# Editing a helical minibinder against a CheY-like receiver domain

A leucine on a surface helix lies at the centre of the site considered here, in a hydrophobic patch bordered by acidic side chains. It belongs to the target, the CheY-like receiver domain of a Thiorhodovibrio response regulator that also has a winged-helix DNA-binding domain.

Target sequence: MHILIVDDDPLAAELSAAILQAAGYQTLVAEQALDALEQLEANPDLDVVVSDMHMPLMNGIEFFAEVRERGYPCRFILLTGDAPEELQTQQPGLDACLLKDFSLEHSLPRLVAELTASRHEA

Starting 80-residue minibinder: SRSFEQQLQELQEELRRVGEERQRQADEEYEREKQQARQQGEEAEQQAAEAHERRVGYLDLTLRVVFAARLPRIEAAAAQ

The predicted pose of the binder on its target:
Amino acid sequence: MHILIVDDDPLAAELSAAILQAAGYQTLVAEQALDALEQLEANPDLDVVVSDMHMPLMNGIEFFAEVRERGYPCRFILLTGDAPEELQTQQPGLDACLLKDFSLEHSLPRLVAELTASRHEA
Amino acid sequence: SRSFEQQLQELQEELRRVGEERQRQADEEYEREKQQARQQGEEAEQQAAEAHERRVGYLDLTLRVVFAARLPRIEAAAAQ
């Protein structure tokens, strides 16, 4: 199972990759939403996308909309610096929204495990 | 070729500089948010302080985890 990390800040991308790799996941990184769309097209094994909210050209919400419009069935997690509950309420189709804080080291891998454990839902 | 100690010191200096710059950016954003919040009352000031604590905590996590992730590569290069 591969996780696609989408973040234009290379340190933030490296953080998310290191956290998930330590939990045993394989990761790919895209620095922009357009690169991420190319990787989704090229890699049908990408089951989870972890995307930053604030990116140039196409932000995380716009990217999510494009991913779903193209019909990719991956789980989509949005990382935000503020107000994840409000963002989730405004975008109920997101699989999850996580706050960028000190707890990400534990919350991100836990959430990925929860989202991928129930692939056969009715 | 550089020694392990040189590479380790360079990594520590890089992350220190990046950490300081991002700390300044977080502090500047906090001061801007605090200025705006003074027009909206005590609750808004508390929200700005909480946002600042989150930014600083996320920065500290980032620097710690990135250091730990890069260290084995430096160790492997030095051992060659």
């Amino acid at each position: 199972m591969h996780i696609l990390i989408v973040d234009d800040d290379p340190l933030a991308a490296e953080l998310s990759a290191a956290i998930l790799q330590a939990a045993g996941y394989q990761t790919l990184v895209a620095e922009q939403a357009l690169d991420a769309l190319e990787q989704l097209e090229a890699n049908p094994d990408l089951d989870v996308v972890v995307s930053d909210m604030h990116m140039p050209l196409m932000n995380g919400i716009e990217f999510f909309a494009e991913v779903r419009e193209r019909g990719y069935p991956c789980r989509f997690i949005l990382l935000t610096g503020d107000a994840p509950e409000e963002l989730q309420t405004q975008q109920p189709g997101l699989d999850a929204c996580l706050l960028k804080d000190f707890s990400l080291e534990h919350s991100l891998p836990r959430l990925v495990a929860e989202l991928t454990a129930s692939r056969h839902e009715a | 070729s550089r020694s392990f100690e040189q590479q380790l010191q360079e990594l520590q200096e890089e992350l220190r500089r990046v950490g300081e710059e991002r700390q300044r950016q977080a502090d500047e954003e906090y001061e801007r948010e605090k200025q705006q919040a003074r027009q909206q009352g005590e609750e808004a000031e508390q929200q700005a302080a909480e946002a600042h604590e989150r930014r600083v905590g996320y920065l500290d996590l980032t620097l710690r985890v990135v250091f730990a992730a890069r260290l084995p590569r430096i160790e492997a290069a030095a051992a060659q």

The binder's second helix lays Tyr58, Leu61, Thr62 and Val65 over that leucine, target Leu15, while arginines from both binder helices pair with the acidic border. Every structure and outcome reflects a computed view of the interface, and none comes from experiment. Each trial edits the best design so far, called the baseline, and its edits are kept only if the variant ranks higher.

## 1. R55Q

R55Q is predicted to diminish binding. Arg55, on the binder's second helix, has no lasting contact with the target, yet with glutamine here the binder can no longer be placed reliably. The contacts do not explain the loss.

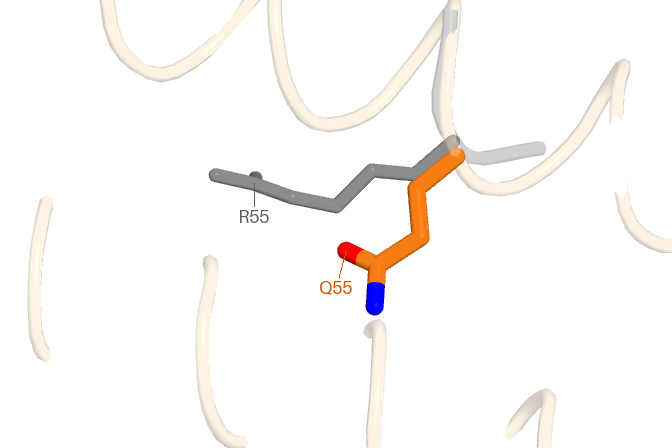
R55Q is shown with the old side chain gray and the new one orange, and no target residue (blue in other close-ups) near enough to draw. Only one of the repeated predictions is pictured each time, with dashes for its possible hydrogen bonds; the discussion ignores those that don't recur across predictions.

## 2. A69T

With A69T, the design ranks about level with the baseline. Binder Ala69, on the second helix, grazes target Ala18, and threonine brushes both Ala18 and Glu14. This peripheral position seems to accept a slightly larger, more polar side chain without profiting from it.

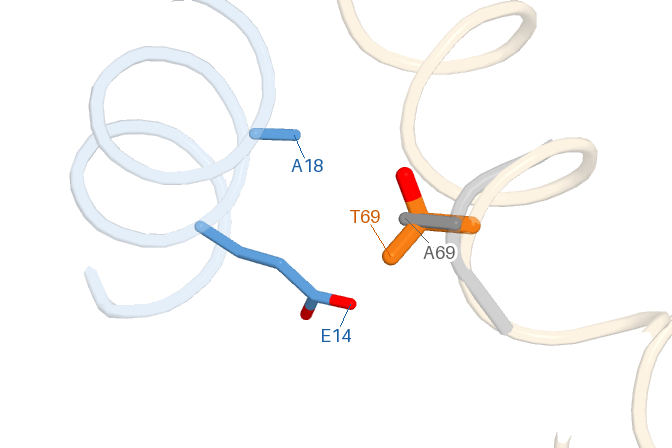
A69T is shown beside target Glu14 and Ala18.

## 3. R2K

R2K leaves predicted binding essentially unchanged. The residue lies in a loop at the binder's amino terminus, where neither arginine nor lysine engages the target. A neutral result is unsurprising for an exchange that preserves charge outside the interface.

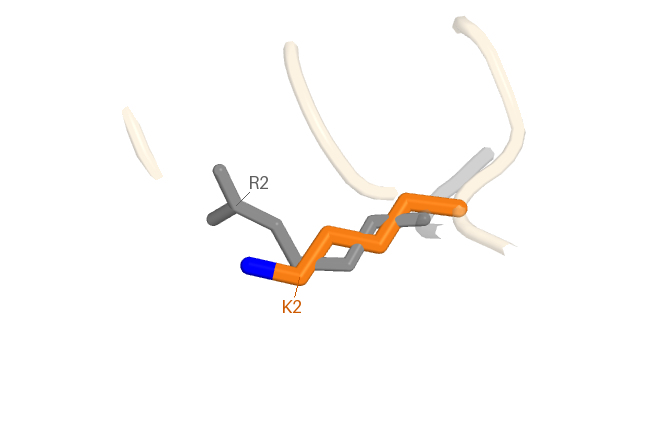
R2K is shown with no target residue in drawing range.

## 4. V18Q, E20R and Y58F

Together, V18Q, E20R and Y58F rank far lower, and the complex loses its well-defined arrangement. On the baseline's first helix, Val18 rests against target Leu11, while Glu20 has no regular partner. Binder Tyr58, on the second helix, lies against target Leu15, Lys100 and Asp101.

Glutamine puts a polar amide at a hydrophobic contact, phenylalanine removes the tyrosine hydroxyl, and arginine reverses a charge. Any of these could contribute, so the trial does not show that the hydroxyl is essential.

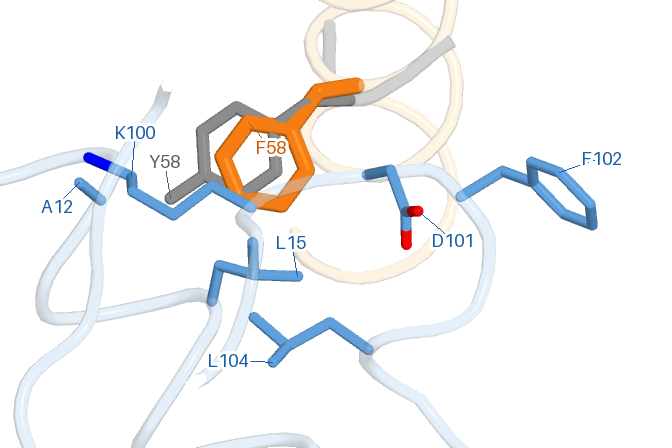
Y58F is shown among target residues including Leu15, Lys100 and Asp101.

## 5. R54E, Y58Q and V66M

The combination of R54E, Y58Q and V66M is predicted to diminish binding sharply. All lie on the binder's second helix. In the baseline, Arg54 forms a salt bridge with target Asp82 and leans on Leu99 and Asp101, while binder Val66 meets target Leu11 and Glu14.

The variant's placement is too uncertain to assign new contacts. Glutamate would plausibly be repelled by the aspartates, glutamine gives up the broad ring of binder Tyr58, and methionine may fit poorly where compact valine sits. Their separate effects are unknown.

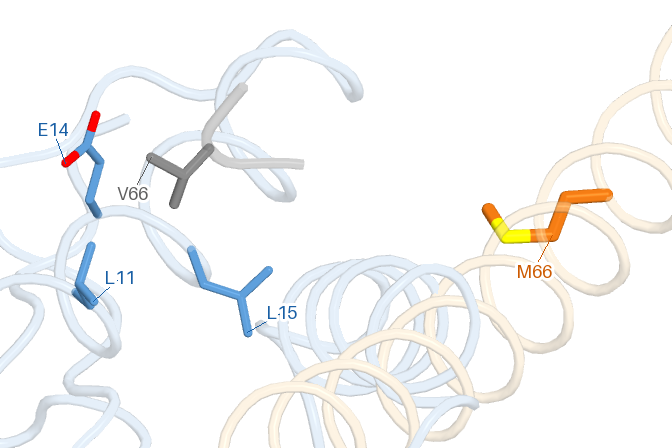
V66M is shown with target Leu11, Glu14 and Leu15, the variant laid onto the earlier design's pose.

## 6. Y58G, R64E and R73D

A variant carrying Y58G, R64E and R73D ranks far below the baseline. Binder Arg64 and Arg73, on the second helix, originally form salt bridges with target Glu105 and Glu14, respectively. The edits would set acid against acid at both sites, while glycine removes the ring covering target Leu15 and tends to destabilize helices. No dependable binding mode remains, though the loss cannot be assigned to one edit.

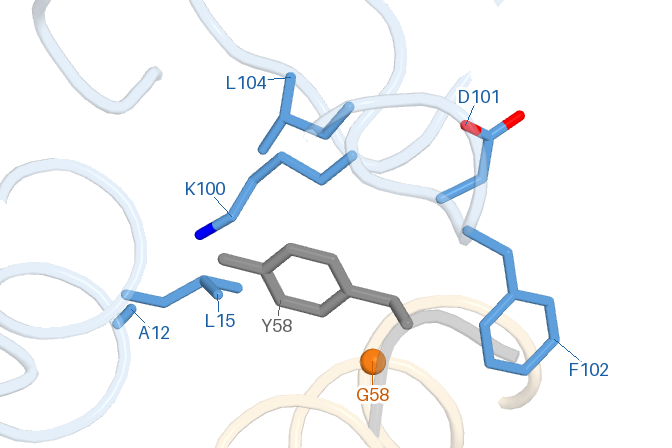
Y58G is shown with nearby target residues, including Leu15, Lys100 and Asp101.

## 7. L61E

L61E alone is predicted to diminish binding greatly. From the second helix, binder Leu61 nestles against target Leu15, Phe102 and Glu105, whereas the glutamate variant finds no convincing position. The likely cause is that a carboxylate is costly to bury between hydrophobic side chains, especially beside another negative charge.

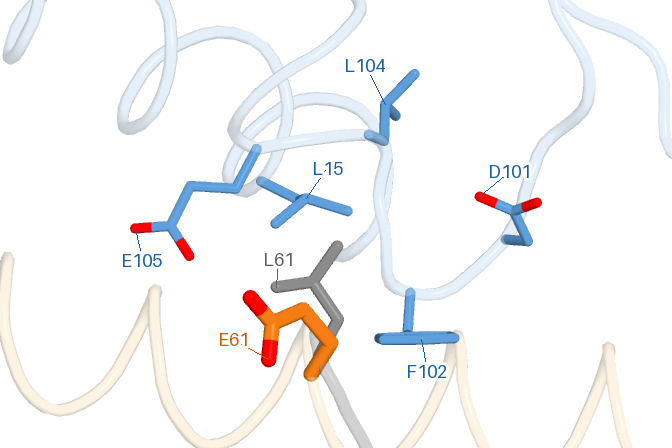
L61E is shown with target Leu15, Asp101, Phe102, Leu104 and Glu105.

## 8. G57Y

G57Y makes little difference to the ranking. Gly57, on the binder's second helix, only skims target Phe102, and tyrosine does no more despite its size. There appears to be room here, but bringing one aromatic ring near another does not ensure useful packing.

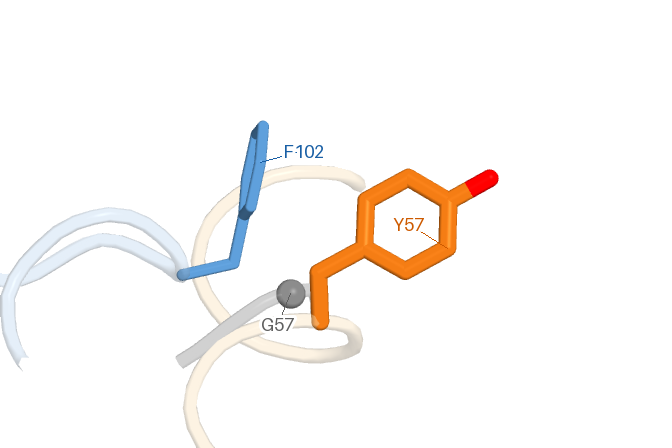
G57Y is shown next to target Phe102.

## 9. L61M

Predicted binding holds roughly steady with L61M. Methionine retains the leucine's contacts with target Leu15, Phe102 and Glu105, and binder Val65 now also reaches Glu105, without evident benefit. Set beside L61E, this suggests that position 61 needs hydrophobic character more than an exact shape. The baseline keeps leucine.

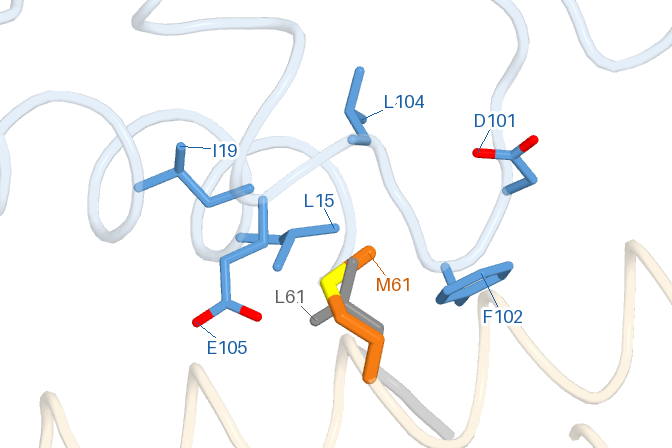
L61M is shown among target residues including Leu15, Ile19, Phe102 and Glu105.

## 10. R70E

The R70E variant ranks lower. Binder Arg70, on the second helix, pairs with target Glu14, and after the charge reversal the docking becomes uncertain. Attraction has probably turned to repulsion, for which binder Arg73, another partner of Glu14, does not seem to compensate.

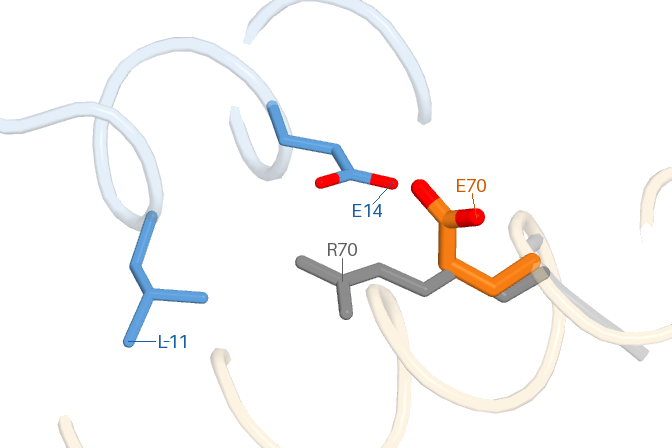
R70E is shown beside target Leu11 and Glu14.

## 11. R22F, Y58W and R70K

Introducing R22F, Y58W and R70K is predicted to diminish binding severely, leaving no trustworthy picture of the new contacts. In the baseline, Arg22 reaches from the first helix to form a salt bridge with target Asp9 and lie along Leu11. Phenylalanine cannot supply that charge. Tryptophan may crowd the space binder Tyr58 occupies, and lysine, though still positive, offers target Glu14 less reach and different hydrogen-bonding geometry. The trial cannot distinguish these possibilities.

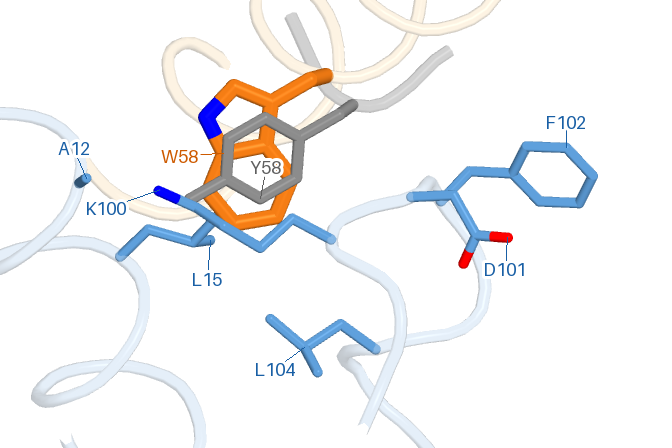
Y58W is shown with target Ala12, Leu15, Lys100, Asp101, Phe102 and Leu104.

## 12. Y58R

Y58R ranks much lower than the baseline. The binder's tyrosine fits against target Leu15, Lys100 and Asp101, but with arginine the binder's location is unresolved. A positive charge might seem suited to Asp101, yet the result suggests that the flat ring matters more. Unlike the combined edits above, this one isolates position 58 as sensitive.

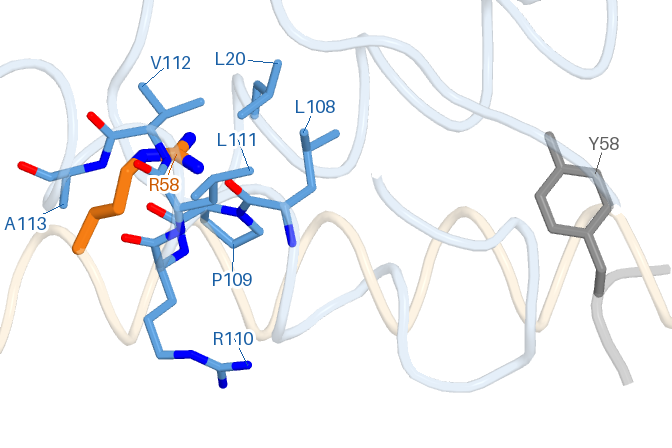
Y58R is shown with the variant laid onto the earlier design's pose, alongside target Leu20 and Leu108 through Ala113.

## 13. V18T, R64G and V66K

With V18T, R64G and V66K, predicted binding diminishes steeply, and no clear interface emerges. The binder's Val18 and Val66 both touch target Leu11 in the baseline, so threonine and lysine would make its cover more polar. Glycine removes the salt bridge to target Glu105 and may loosen the second helix. Lysine could in principle pair with target Glu14, but any such benefit fails to rescue the combination.

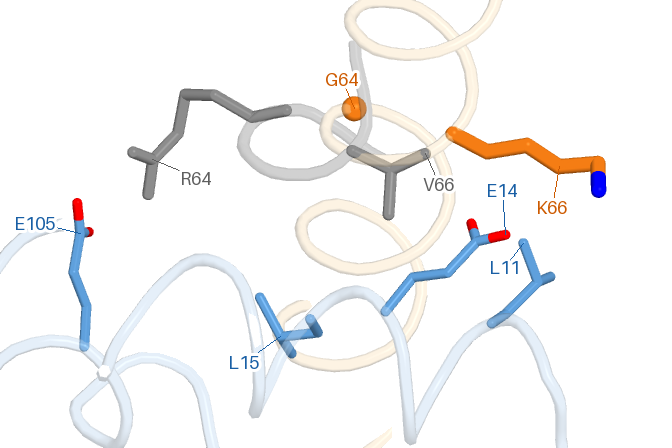
V66K and R64G are shown with target Leu11, Glu14, Leu15 and Glu105.

## 14. A48V

A48V is predicted to boost binding greatly, and the variant replaces the starting design as the baseline. Neither alanine nor valine at this position on the binder's second helix makes a persistent contact with the target, so the contacts leave the gain unexplained. Better packing within the binder is one untested possibility.

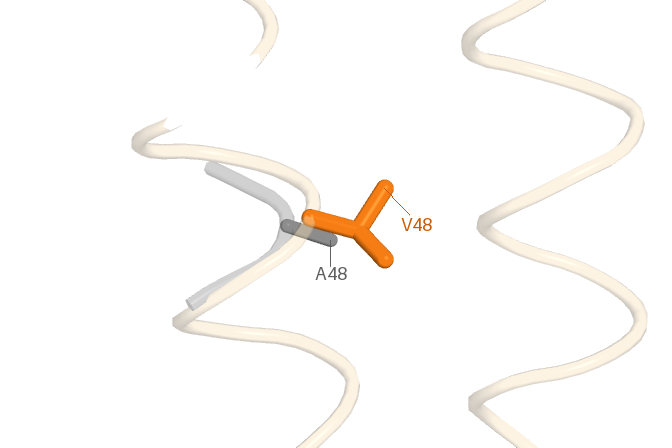
A48V is shown with no target residue near enough to draw.

## 15. Q36V

Adding Q36V gives a design that ranks higher, and the edit is carried forward with A48V. Position 36 lies on the binder's first helix and stays out of the interface with either side chain. Exchanging a flexible amide for a small hydrophobic group presumably acts indirectly, perhaps through the binder's own fold.

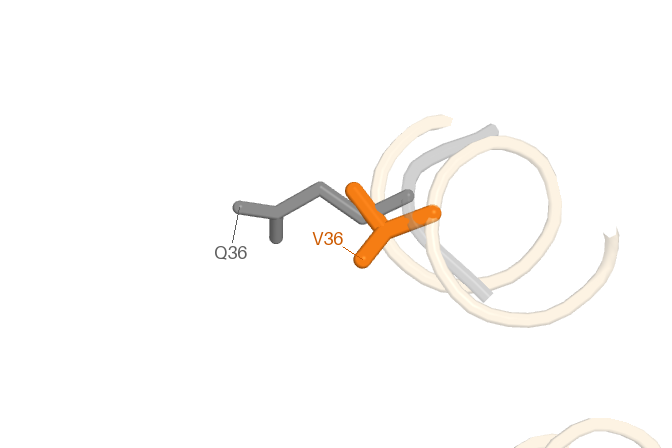
Q36V is shown without target residues, none being close enough.

## 16. A26I, R55Q and D60N

A26I, R55Q and D60N are together predicted to boost binding, and all are kept. Isoleucine adds hydrophobic bulk to the binder's first helix, while the other edits replace a positive and a negative charge on the second with neutral amides. None of these positions consistently touches the target before or after, and no single edit can be credited.

R55Q ranks lower on its own in trial 1. Its cost may depend on the surrounding sequence, or the accompanying edits may simply outweigh it.

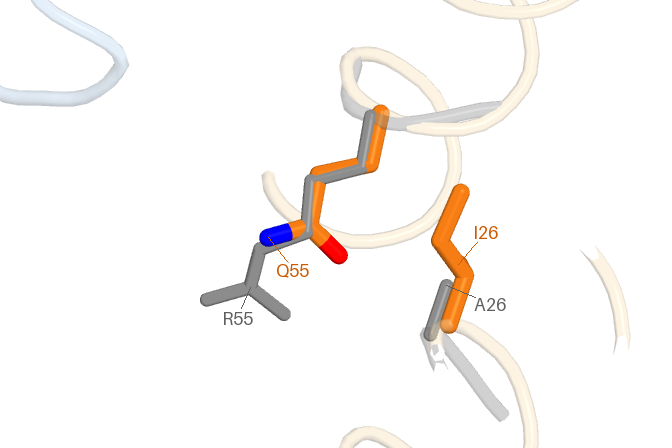
A26I and R55Q are shown with no target residue within drawing distance.

## The final design and what the target favors

The best design overall carries A26I, Q36V, A48V, R55Q and D60N, and ranks far higher than the start.

Final sequence: SRSFEQQLQELQEELRRVGEERQRQIDEEYEREKQVARQQGEEAEQQVAEAHERQVGYLNLTLRVVFAARLPRIEAAAAQ

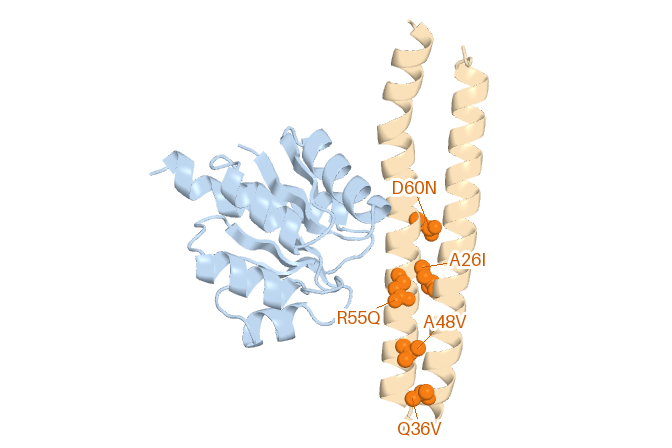
The whole final complex is shown with the target pale blue, the binder pale orange and the side chains that differ from the start as orange spheres.

The final interface is predicted with confidence and closely resembles the original. Binder Arg54 adds a hydrogen bond to the backbone of target Gly81, and binder Val18 no longer figures among the contacts.

The predictions favor a largely hydrophobic centre, with binder Tyr58, Leu61, Thr62, Val65 and Val66 covering target Leu11, Leu15 and Phe102. Position 61 accepts leucine or methionine but not glutamate. Position 58 is best left as tyrosine, since every variant replacing it ranks far lower, although only arginine is tested alone.

Around that centre, they favor positive side chains facing the target's acids: binder Arg22 with Asp9, Arg54 with Asp82, Arg64 with Glu105, and Arg70 and Arg73 with Glu14. Only the Arg70 pairing is probed by a single edit. The changes to avoid, on this evidence, are charges in the hydrophobic centre and acids opposite the acidic border. The predicted gains come from preserving this binding face and editing positions outside it, each time with a branched hydrophobic residue among the changes.